Antibody Fv design against a bacterial DUF4252 domain-containing protein

Target, the DUF4252 domain-containing protein: MKLNALILTIAMLPAVAAGAQEGLSVNGLFNGPYRDNVHATETVISGSGLQEYNLSVYHSLTLSGMSDEVPVFEAAVLKDAAGALDKEVAFRNGRLYYGYYTLKPMSDGELNRYLFYLNQHAVGKDKLILIYIEGKAGRADVKKMLKK

Starting Fv, with heavy (HC) and light (LC) chains each numbered sequentially: VH: DVQLQESGPSLVKPSQTLSLTCSVTGDSVSSDDWSWIRKFPGNRLEYMGYVSTSGKKYYNPSLKSRISITRDTSKNQYYLDLNSVTTEDTATYYCANDDLEYWGQGTLVTVSA VL: DIVLTQSPATLSVTPGNSVSLSCRASQSIIDRLHWYQQKSHESPRLLIKFADSLASGIPSRFSGSGSGTDFTLSINSVETEDFGMYFCQQSEEVPYTFGGGTKLEIK

In silico complex, binder last:
């Protein structure tokens, strides 16, 4: 029976996701202390679930009621945004409220990289939302998906 | 398919508490933020407040301390309590989800002696 | 609170013609403006999200535009089922607020 080559495919898949936010300050937020937190929701989508959007990676992290984390998230987002190719931002009372960024690609023009930030605590709601998106889709199409 | 349905009394006397129930099907009440909205005679809509996934609550300051929004995850329901009502609280009351995409059918509550 | 001012209050139109409805915010709400239709004895129906994103199941004759403080709902070639009330709603900050509505009626 020839199972040897196909079984190795399973063992190789976990390593592919490790570099999604490589080189970004937000990497430590997505791959850090919130995964086991009951007030944090993480969504990771890849493959066929993104085919209709022409995307490769969708990684969302939502914190409910954890307002003390806002400074850490804001600092990481603003640091990564310093090199952004394009941005749409809004501030409330001196704090970043909304940010939609086109980040520098990891390789020359192969895949676009986007970062979305929403701090609802600035407007009296209780969610802190961070979304990393990667793929061939253009900025406008990604914005339409985020408005869904 | 998310569906919301309001239930409760259609007539409440002044100074009493208006209590409404929203029954949710097609989604878990613990998976989203859930809102109450009311529409006064004359087509004025007012956002009343929400209960969040973490159980945090927001209440419109116009309602001060008269409002309470709670939920029961075992029954998949959430609730509106409005204390000390007056005739000015006569309105159609709606429950809705977080982004106000799904609405109940609305229930008219009349406050009258 | 953010005030939304809708105009006109009433708009009379012959089916087949196109119309535009206006919503103006008292301060910038970026693109956090949503449009609803409400017919007599019905719940509000979401038409447009975030100024210009068509909601699921809504006919393409509906479209939205604008940002900041000035927003427009357009209906291309009005159909008889389109008559009713139209409300804008902002989600930039709580409390969310609604406009006073525009009644779309047959001419």
């Amino acid at each position: 029976m020839k199972l040897n080559a196909l079984i190795l495919t399973i063992a190789m898949l976990p390593a592919v996701a490790a570099g999604a936010q490589e080189g970004l300050s937000v990497n430590g937020l997505f791959n850090g202390p919130y995964r086991d937190n009951v007030h944090a929701t993480e969504t990771v989508i890849s493959g066929s679930g993104l085919q209709e959007y022409n995307l490769s990676v969708y990684h969302s992290l939502t914190l409910s009621g954890m307002s003390d984390e806002v400074p850490v998230f804001e600092a990481a987002v603003l640091k990564d945004a310093a090199g952004a190719l394009d941005k749409e931002v809004a501030f409330r009372n001196g704090r970043l409220y909304y940010g939609y960024y086109t980040l520098k690609p990891m390789s020359d023009g192969e895949l676009n990289r986007y970062l979305f930030y929403l701090n609802q605590h600035a407007v009296g709601k209780d969610k802190l939302i961070l979304i990393y998106i990667e793929g061939k889709a253009g900025r406008a199409d990604v914005k339409k998906m985020l408005k869904k | 398919d998310v569906q919301l349905q309001e239930s409760g009394p259609s007539l409440v006397k002044p100074s009493q508490t208006l209590s409404l129930t929203c029954s949710v099907t097609g989604d878990s009440v613990s998976s989203d933020d859930w809102s109450w909205i009311r529409k006064f005679p004359g087509n004025r809509l007012e956002y009343m407040g929400y209960v969040s996934t973490s159980g945090k609550k927001y209440y419109n300051p116009s309602l001060k301390s008269r409002i309470s929004i709670t939920r029961d995850t075992s029954k998949n329901q959430y609730y509106l309590d409005l204390n000390s009502v007056t005739t000015e609280d006569t309105a159609t009351y709606y429950c809705a989800n977080d982004d106000l995409e799904y609405w109940g059918q609305g229930t008219l509550v009349t406050v009258s002696a | 609170d953010i005030v939304l001012t809708q105009s006109p209050a009433t708009l009379s139109v012959t089916p087949g013609n196109s119309v535009s409805l206006s919503c103006r915010a008292s301060q910038s709400i970026i693109d956090r403006l949503h449009w609803y239709q409400q017919k007599s004895h019905e719940s509000p129906r979401l038409l447009i999200k975030f100024a210009d994103s068509l909601a699921s199941g809504i006919p393409s004759r509906f479209s939205g535009s604008g940002s900041g403080t000035d927003f427009t709902l357009s209906i291309n070639s009005v159909e008889t089922e389109d008559f009713g009330m139209y409300f804008c709603q902002q989600s930039e900050e709580v409390p969310y607020t609604f406009g006073g509505g525009t009644k779309l009626e047959i001419k």

All structures and binding effects here are model predictions, so experiments might show something different.

1. The first variant changes HC tyrosine 50 to lysine and LC aspartate 52 to tyrosine. Of the two, the starting design and this variant, the better predicted binder is the starting design, by far. There, HC Tyr50 hydrogen-bonds to the backbone of target Gly124 and rests against target Lys125, while LC Asp52 forms a salt bridge with target Lys147. The variant cannot be placed reliably on the target, so its contacts are unknown. Setting one lysine beside another and removing a salt bridge could both be costly, but their effects cannot be separated. The starting Fv remains the working design.

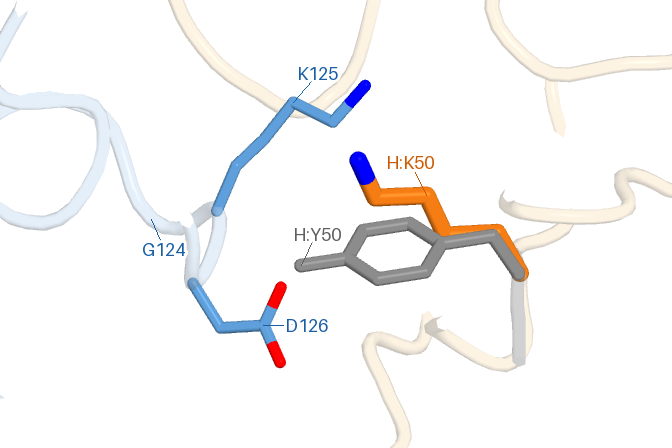
HC tyrosine 50 to lysine, laid onto the earlier design's pose, with the old side chain gray, the new one orange, and target Gly124, Lys125 and Asp126 blue. Only one of the repeated predictions is pictured each time, with dashes for its possible hydrogen bonds; the text goes by what most predictions agree on, which may be fewer bonds.

2. The predicted outcome of changing LC glutamate 92 to serine is a large gain in binding. In CDR-L3, Glu92 forms a salt bridge with target Arg92 and both packs against and hydrogen-bonds to target Tyr97. Serine retains the backbone hydrogen bond to Tyr97 and meets Arg92 with a hydrogen bond. Meanwhile, LC Ser28 gains a backbone hydrogen bond to target Arg92, and LC Ile30 settles against target Tyr98. The smaller side chain may let CDR-L1 approach more closely, outweighing the lost charge pair. This variant becomes the working design.

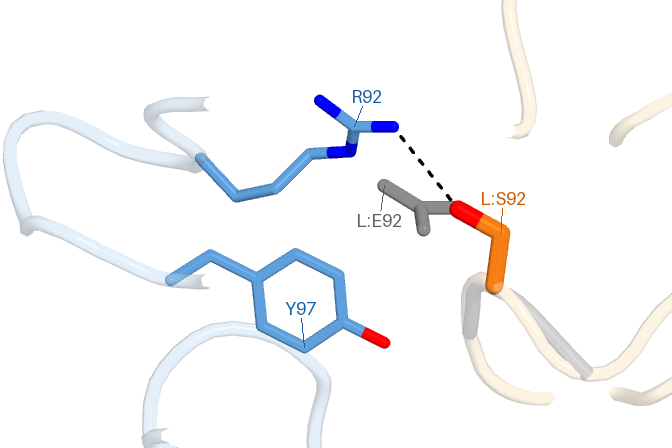
LC glutamate 92 to serine, with target Arg92 and Tyr97.

3. With LC lysine 49 changed to glutamate, the Fv is expected to grip the target about as well as the working design does. Neither side chain makes a lasting target contact from this framework position, which probably explains why even a charge reversal matters little in this setting. Lys49 stays.

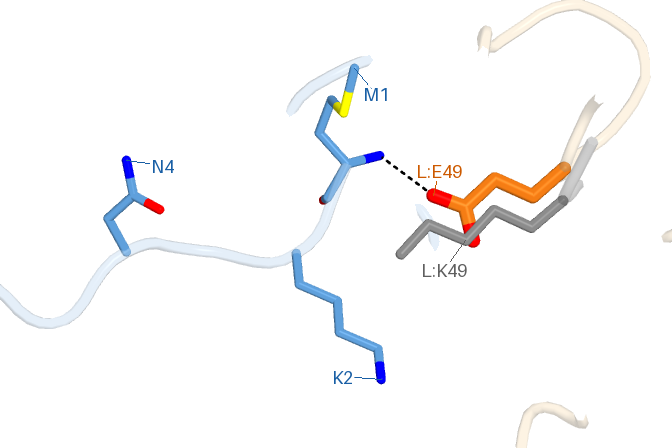
LC lysine 49 to glutamate, with target Met1, Lys2 and Asn4.

4. Changing LC serine 28 to alanine and LC arginine 32 to phenylalanine pushes predicted binding upward. Both lie in CDR-L1. Position 28 keeps its hydrogen bond to target Arg92, made through the backbone. Arg32 lies against target Tyr98 and hydrogen-bonds to the backbone of target Lys148, whereas Phe32 nestles among target Tyr97, Tyr98 and Leu118. Elsewhere, HC Ser54 regains a contact with target Ser64 lost in variant 2, and HC Asp33 loses a salt bridge to target Lys125. A nonpolar ring plausibly suits the tyrosine and leucine patch better than a charged group, though neither replacement is tested alone. Both enter the working design.

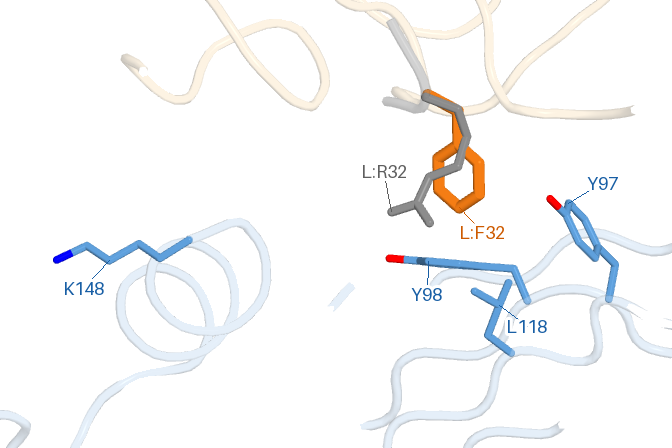
LC arginine 32 to phenylalanine, with target Tyr97, Tyr98, Leu118 and Lys148.

5. The effect of changing LC serine 53 to phenylalanine on modelled binding is positive. Ser53, in CDR-L2, touches only target Lys147, while the ring spreads across target Lys144, Lys147 and Lys148. LC Phe50 also picks up contact with target Met1. Lysine carries its charge at the end of a long hydrocarbon chain, so a lysine cluster offers nonpolar surface, and covering it is a likely source of the gain. Phe53 is carried forward.

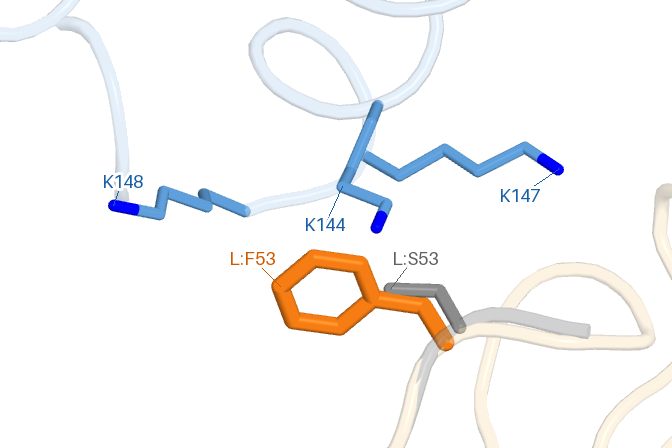
LC serine 53 to phenylalanine, with target Lys144, Lys147 and Lys148.

6. This variant changes LC lysine 49 to glutamine. Between it and the working design, the better predicted binder is the working design. Lys49 now leans on target Lys148, a contact it lacked when glutamate was tried. Glutamine only grazes target Lys2 and Lys147, and LC Phe53 loses touch with target Lys144. A position that was tolerant earlier seems to have acquired a role as its surroundings changed. Lys49 is kept.

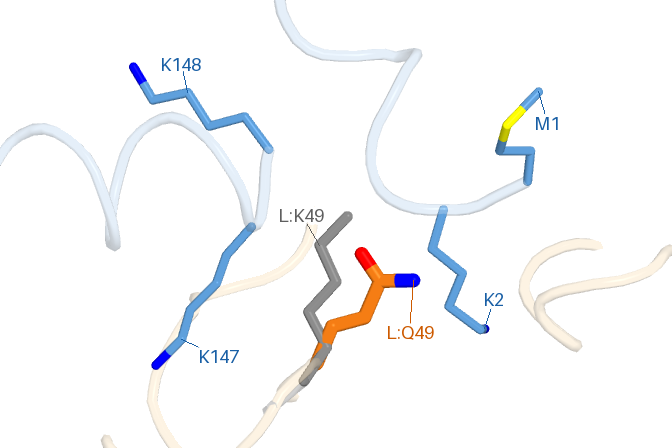
LC lysine 49 to glutamine, with target Met1, Lys2, Lys147 and Lys148.

7. The computed outcome of changing HC lysine 56 to threonine is no real change in binding. In CDR-H2, Lys56 rests against target Asp126 without forming a salt bridge, and threonine offers that residue a hydrogen bond instead. HC Asp32 also gains a salt bridge with target Lys2. The exchange appears roughly even, and the working design is unchanged.

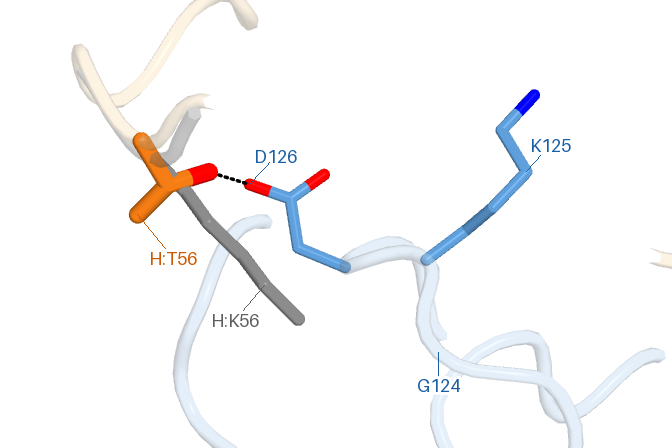
HC lysine 56 to threonine, with target Gly124, Lys125 and Asp126.

8. With LC phenylalanine 53 changed to tyrosine, the Fv is predicted to hold the target about equally well. Either ring covers target Lys144, Lys147 and Lys148, and the added hydroxyl finds no hydrogen-bond partner on the target. This suggests that the ring itself is what counts. Phe53 remains.

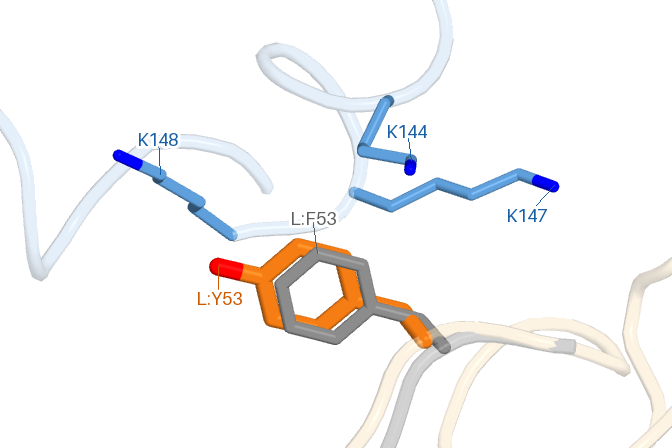
LC phenylalanine 53 to tyrosine, with target Lys144, Lys147 and Lys148.

9. Changing HC serine 54 to arginine and LC tyrosine 96 to asparagine pushes modelled binding downward. In CDR-H2, Ser54 touches target Ser64 and hydrogen-bonds to target Asp126. Arginine gives up that bond, lying against target His39 and Ser64 and bonding to the latter's backbone. In CDR-L3, Tyr96 packs against and hydrogen-bonds to target Lys125, which asparagine scarcely reaches. The salt bridge from HC Asp98 to that lysine also disappears, as does the bond from HC Thr53 to target Lys127, while LC Glu93 trades contact with target Val123 for a salt bridge to target Arg92. Disruption around Lys125 is a plausible cause, but either replacement could contribute. Neither is kept.

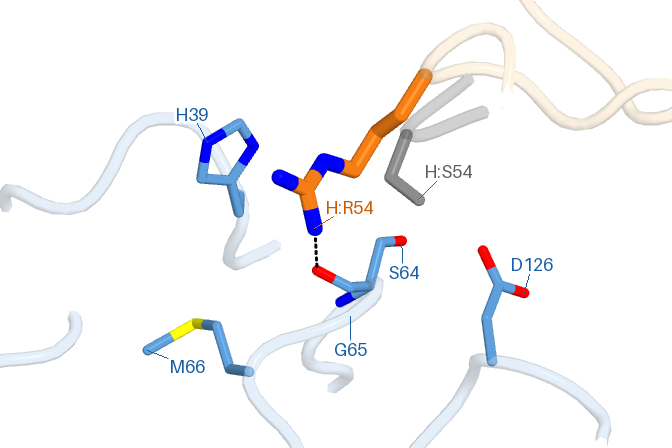
HC serine 54 to arginine, with target His39, Ser64, Gly65, Met66 and Asp126.

10. The effect of changing HC tyrosine 58 to tryptophan and LC aspartate 52 to asparagine on predicted binding is strongly negative. Tyr58, in CDR-H2, has no stable target contact, and tryptophan merely brushes target Gly124. In CDR-L2, asparagine resembles aspartate in shape but lacks its charge, and the salt bridge to target Lys147 vanishes. A new bridge between HC Asp32 and target Lys2 does not compensate. The missing charge is the likelier explanation, although the bulky tryptophan may share the blame. The working design stands.

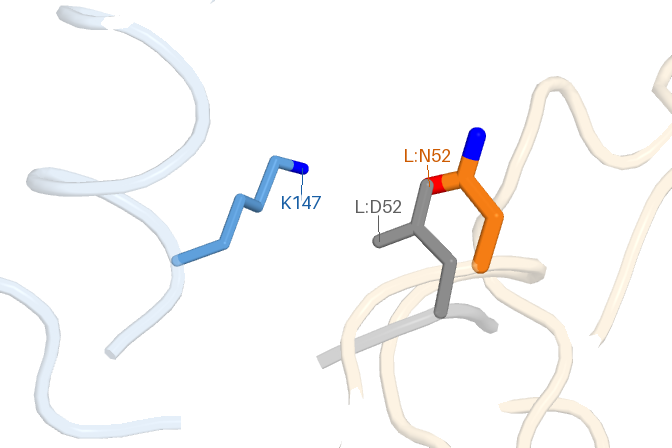
LC aspartate 52 to asparagine, with target Lys147.

11. Here the replacement is HC threonine 53 to tyrosine. Of the two designs, the working design is expected to bind better. Thr53, in CDR-H2, hydrogen-bonds to target Ser64 and Lys127. Tyrosine presses against both but bonds only to Ser64. Nearby, HC Ser52 loses its hydrogen bond to target Asp126, and HC Ser54 its contact with target Ser64. The large ring probably crowds a loop that relies on short polar side chains. Thr53 is retained.

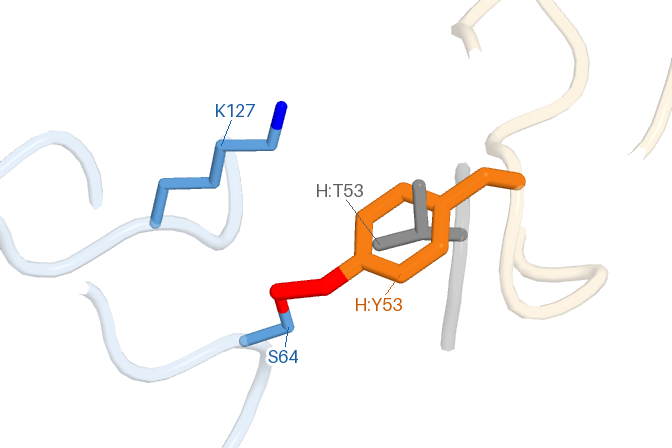
HC threonine 53 to tyrosine, with target Ser64 and Lys127.

12. The predicted outcome of changing HC threonine 53 to asparagine is essentially unchanged binding. Asparagine preserves the hydrogen bonds to target Ser64 and Lys127, consistent with a preference for compact polar residues here. HC Asp32 gains a salt bridge to target Lys2 and HC Lys56 a hydrogen bond to the backbone of target Lys125, with no evident benefit. The replacement is not adopted.

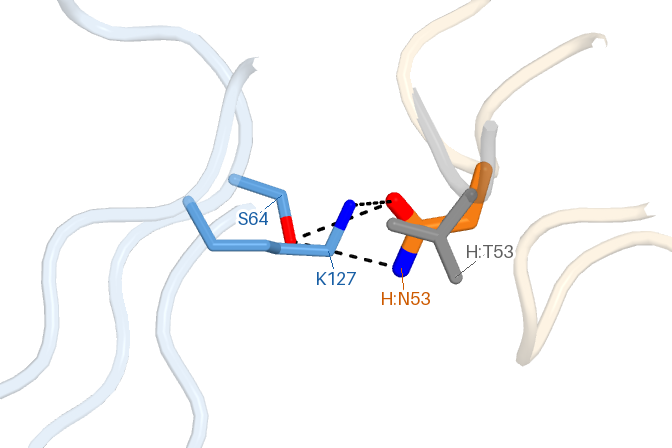
HC threonine 53 to asparagine, with target Ser64 and Lys127.

13. With HC lysine 56 changed to arginine and LC aspartate 52 to threonine, the modelled grip on the target is far worse. Arginine sits against target Asp126 much as lysine does, whereas threonine loses the salt bridge to target Lys147 and finds no lasting substitute. Other contacts shift both ways: for example, LC Ala28 loses target Arg92 and LC Phe32 loses target Leu118, while LC Ser91 gains a backbone hydrogen bond to target Tyr97. Every variant lacking LC Asp52 fares far worse, which points to its charge, though each carries a second replacement. Both replacements are dropped.

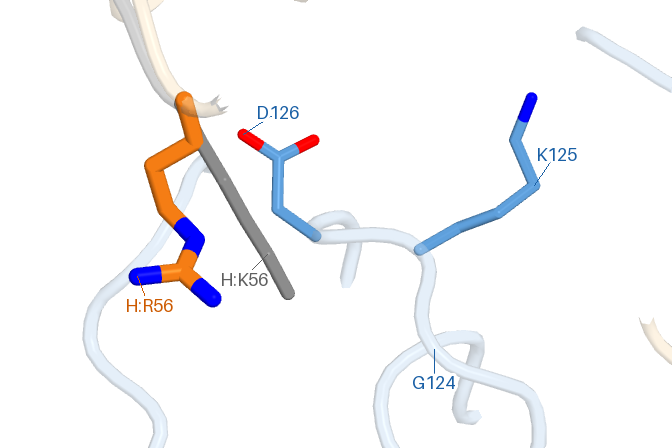
HC lysine 56 to arginine, with target Gly124, Lys125 and Asp126.

14. Changing LC tyrosine 96 to phenylalanine pushes predicted binding downward. The ring still lies against target Lys125, but the hydrogen bond is gone. Since only the hydroxyl is removed, that bond very likely matters, a reading that also fits variant 9. Tyr96 stays.

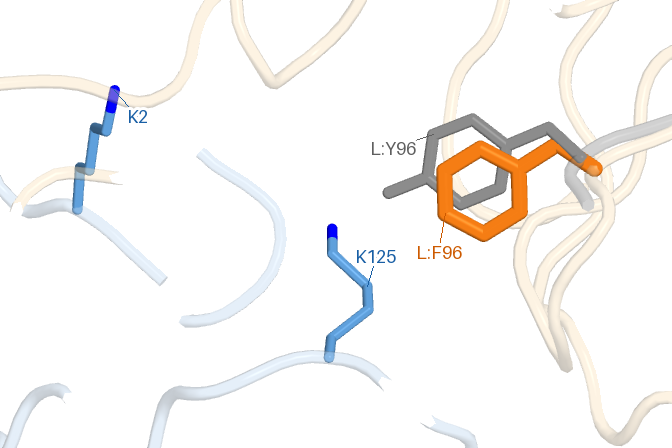
LC tyrosine 96 to phenylalanine, with target Lys2 and Lys125.

The best design overall is variant 5, which has a confidently modelled interface and is predicted to bind far better than the start. Its replacements are all in LC: serine 28 to alanine, arginine 32 to phenylalanine, serine 53 to phenylalanine and glutamate 92 to serine.

Final sequence: VH: DVQLQESGPSLVKPSQTLSLTCSVTGDSVSSDDWSWIRKFPGNRLEYMGYVSTSGKKYYNPSLKSRISITRDTSKNQYYLDLNSVTTEDTATYYCANDDLEYWGQGTLVTVSA VL: DIVLTQSPATLSVTPGNSVSLSCRASQAIIDFLHWYQQKSHESPRLLIKFADFLASGIPSRFSGSGSGTDFTLSINSVETEDFGMYFCQQSSEVPYTFGGGTKLEIK

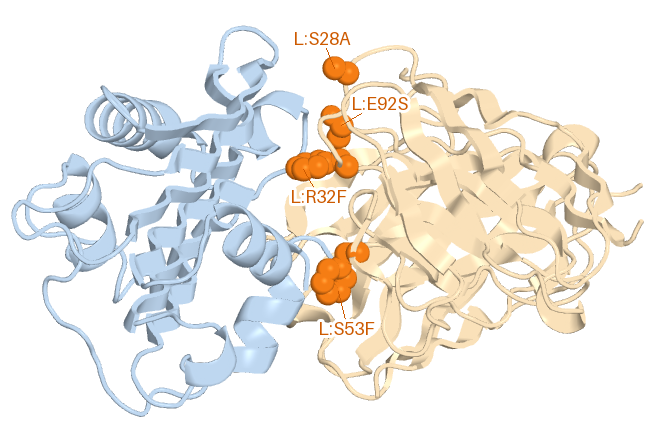
The whole final complex, with the target pale blue, the binder pale orange and the side chains that differ from the start as orange spheres.

The predictions favor a binder that meets this target's lysines with both negative charges and rings. Around target Lys147, that means aspartate at LC 52, alongside the salt bridges of LC Asp31, and phenylalanine or tyrosine at LC 53, supported by LC Lys49. Target Lys125 is held by HC Tyr50, HC Asp98 and LC Tyr96, whose hydroxyl is worth keeping. Near target Arg92, Tyr97 and Tyr98, the models prefer a small polar residue at LC 92 and the combination of LC Phe32 and Ala28. Beside target Ser64, Asp126 and Lys127, compact hydrogen-bonding side chains appear to suit HC 52 to 54, while HC 56 accepts lysine or threonine. The predictions argue against removing the charge at LC 52, restoring glutamate at LC 92, placing a large ring at HC 53, or stripping partners from target Lys125.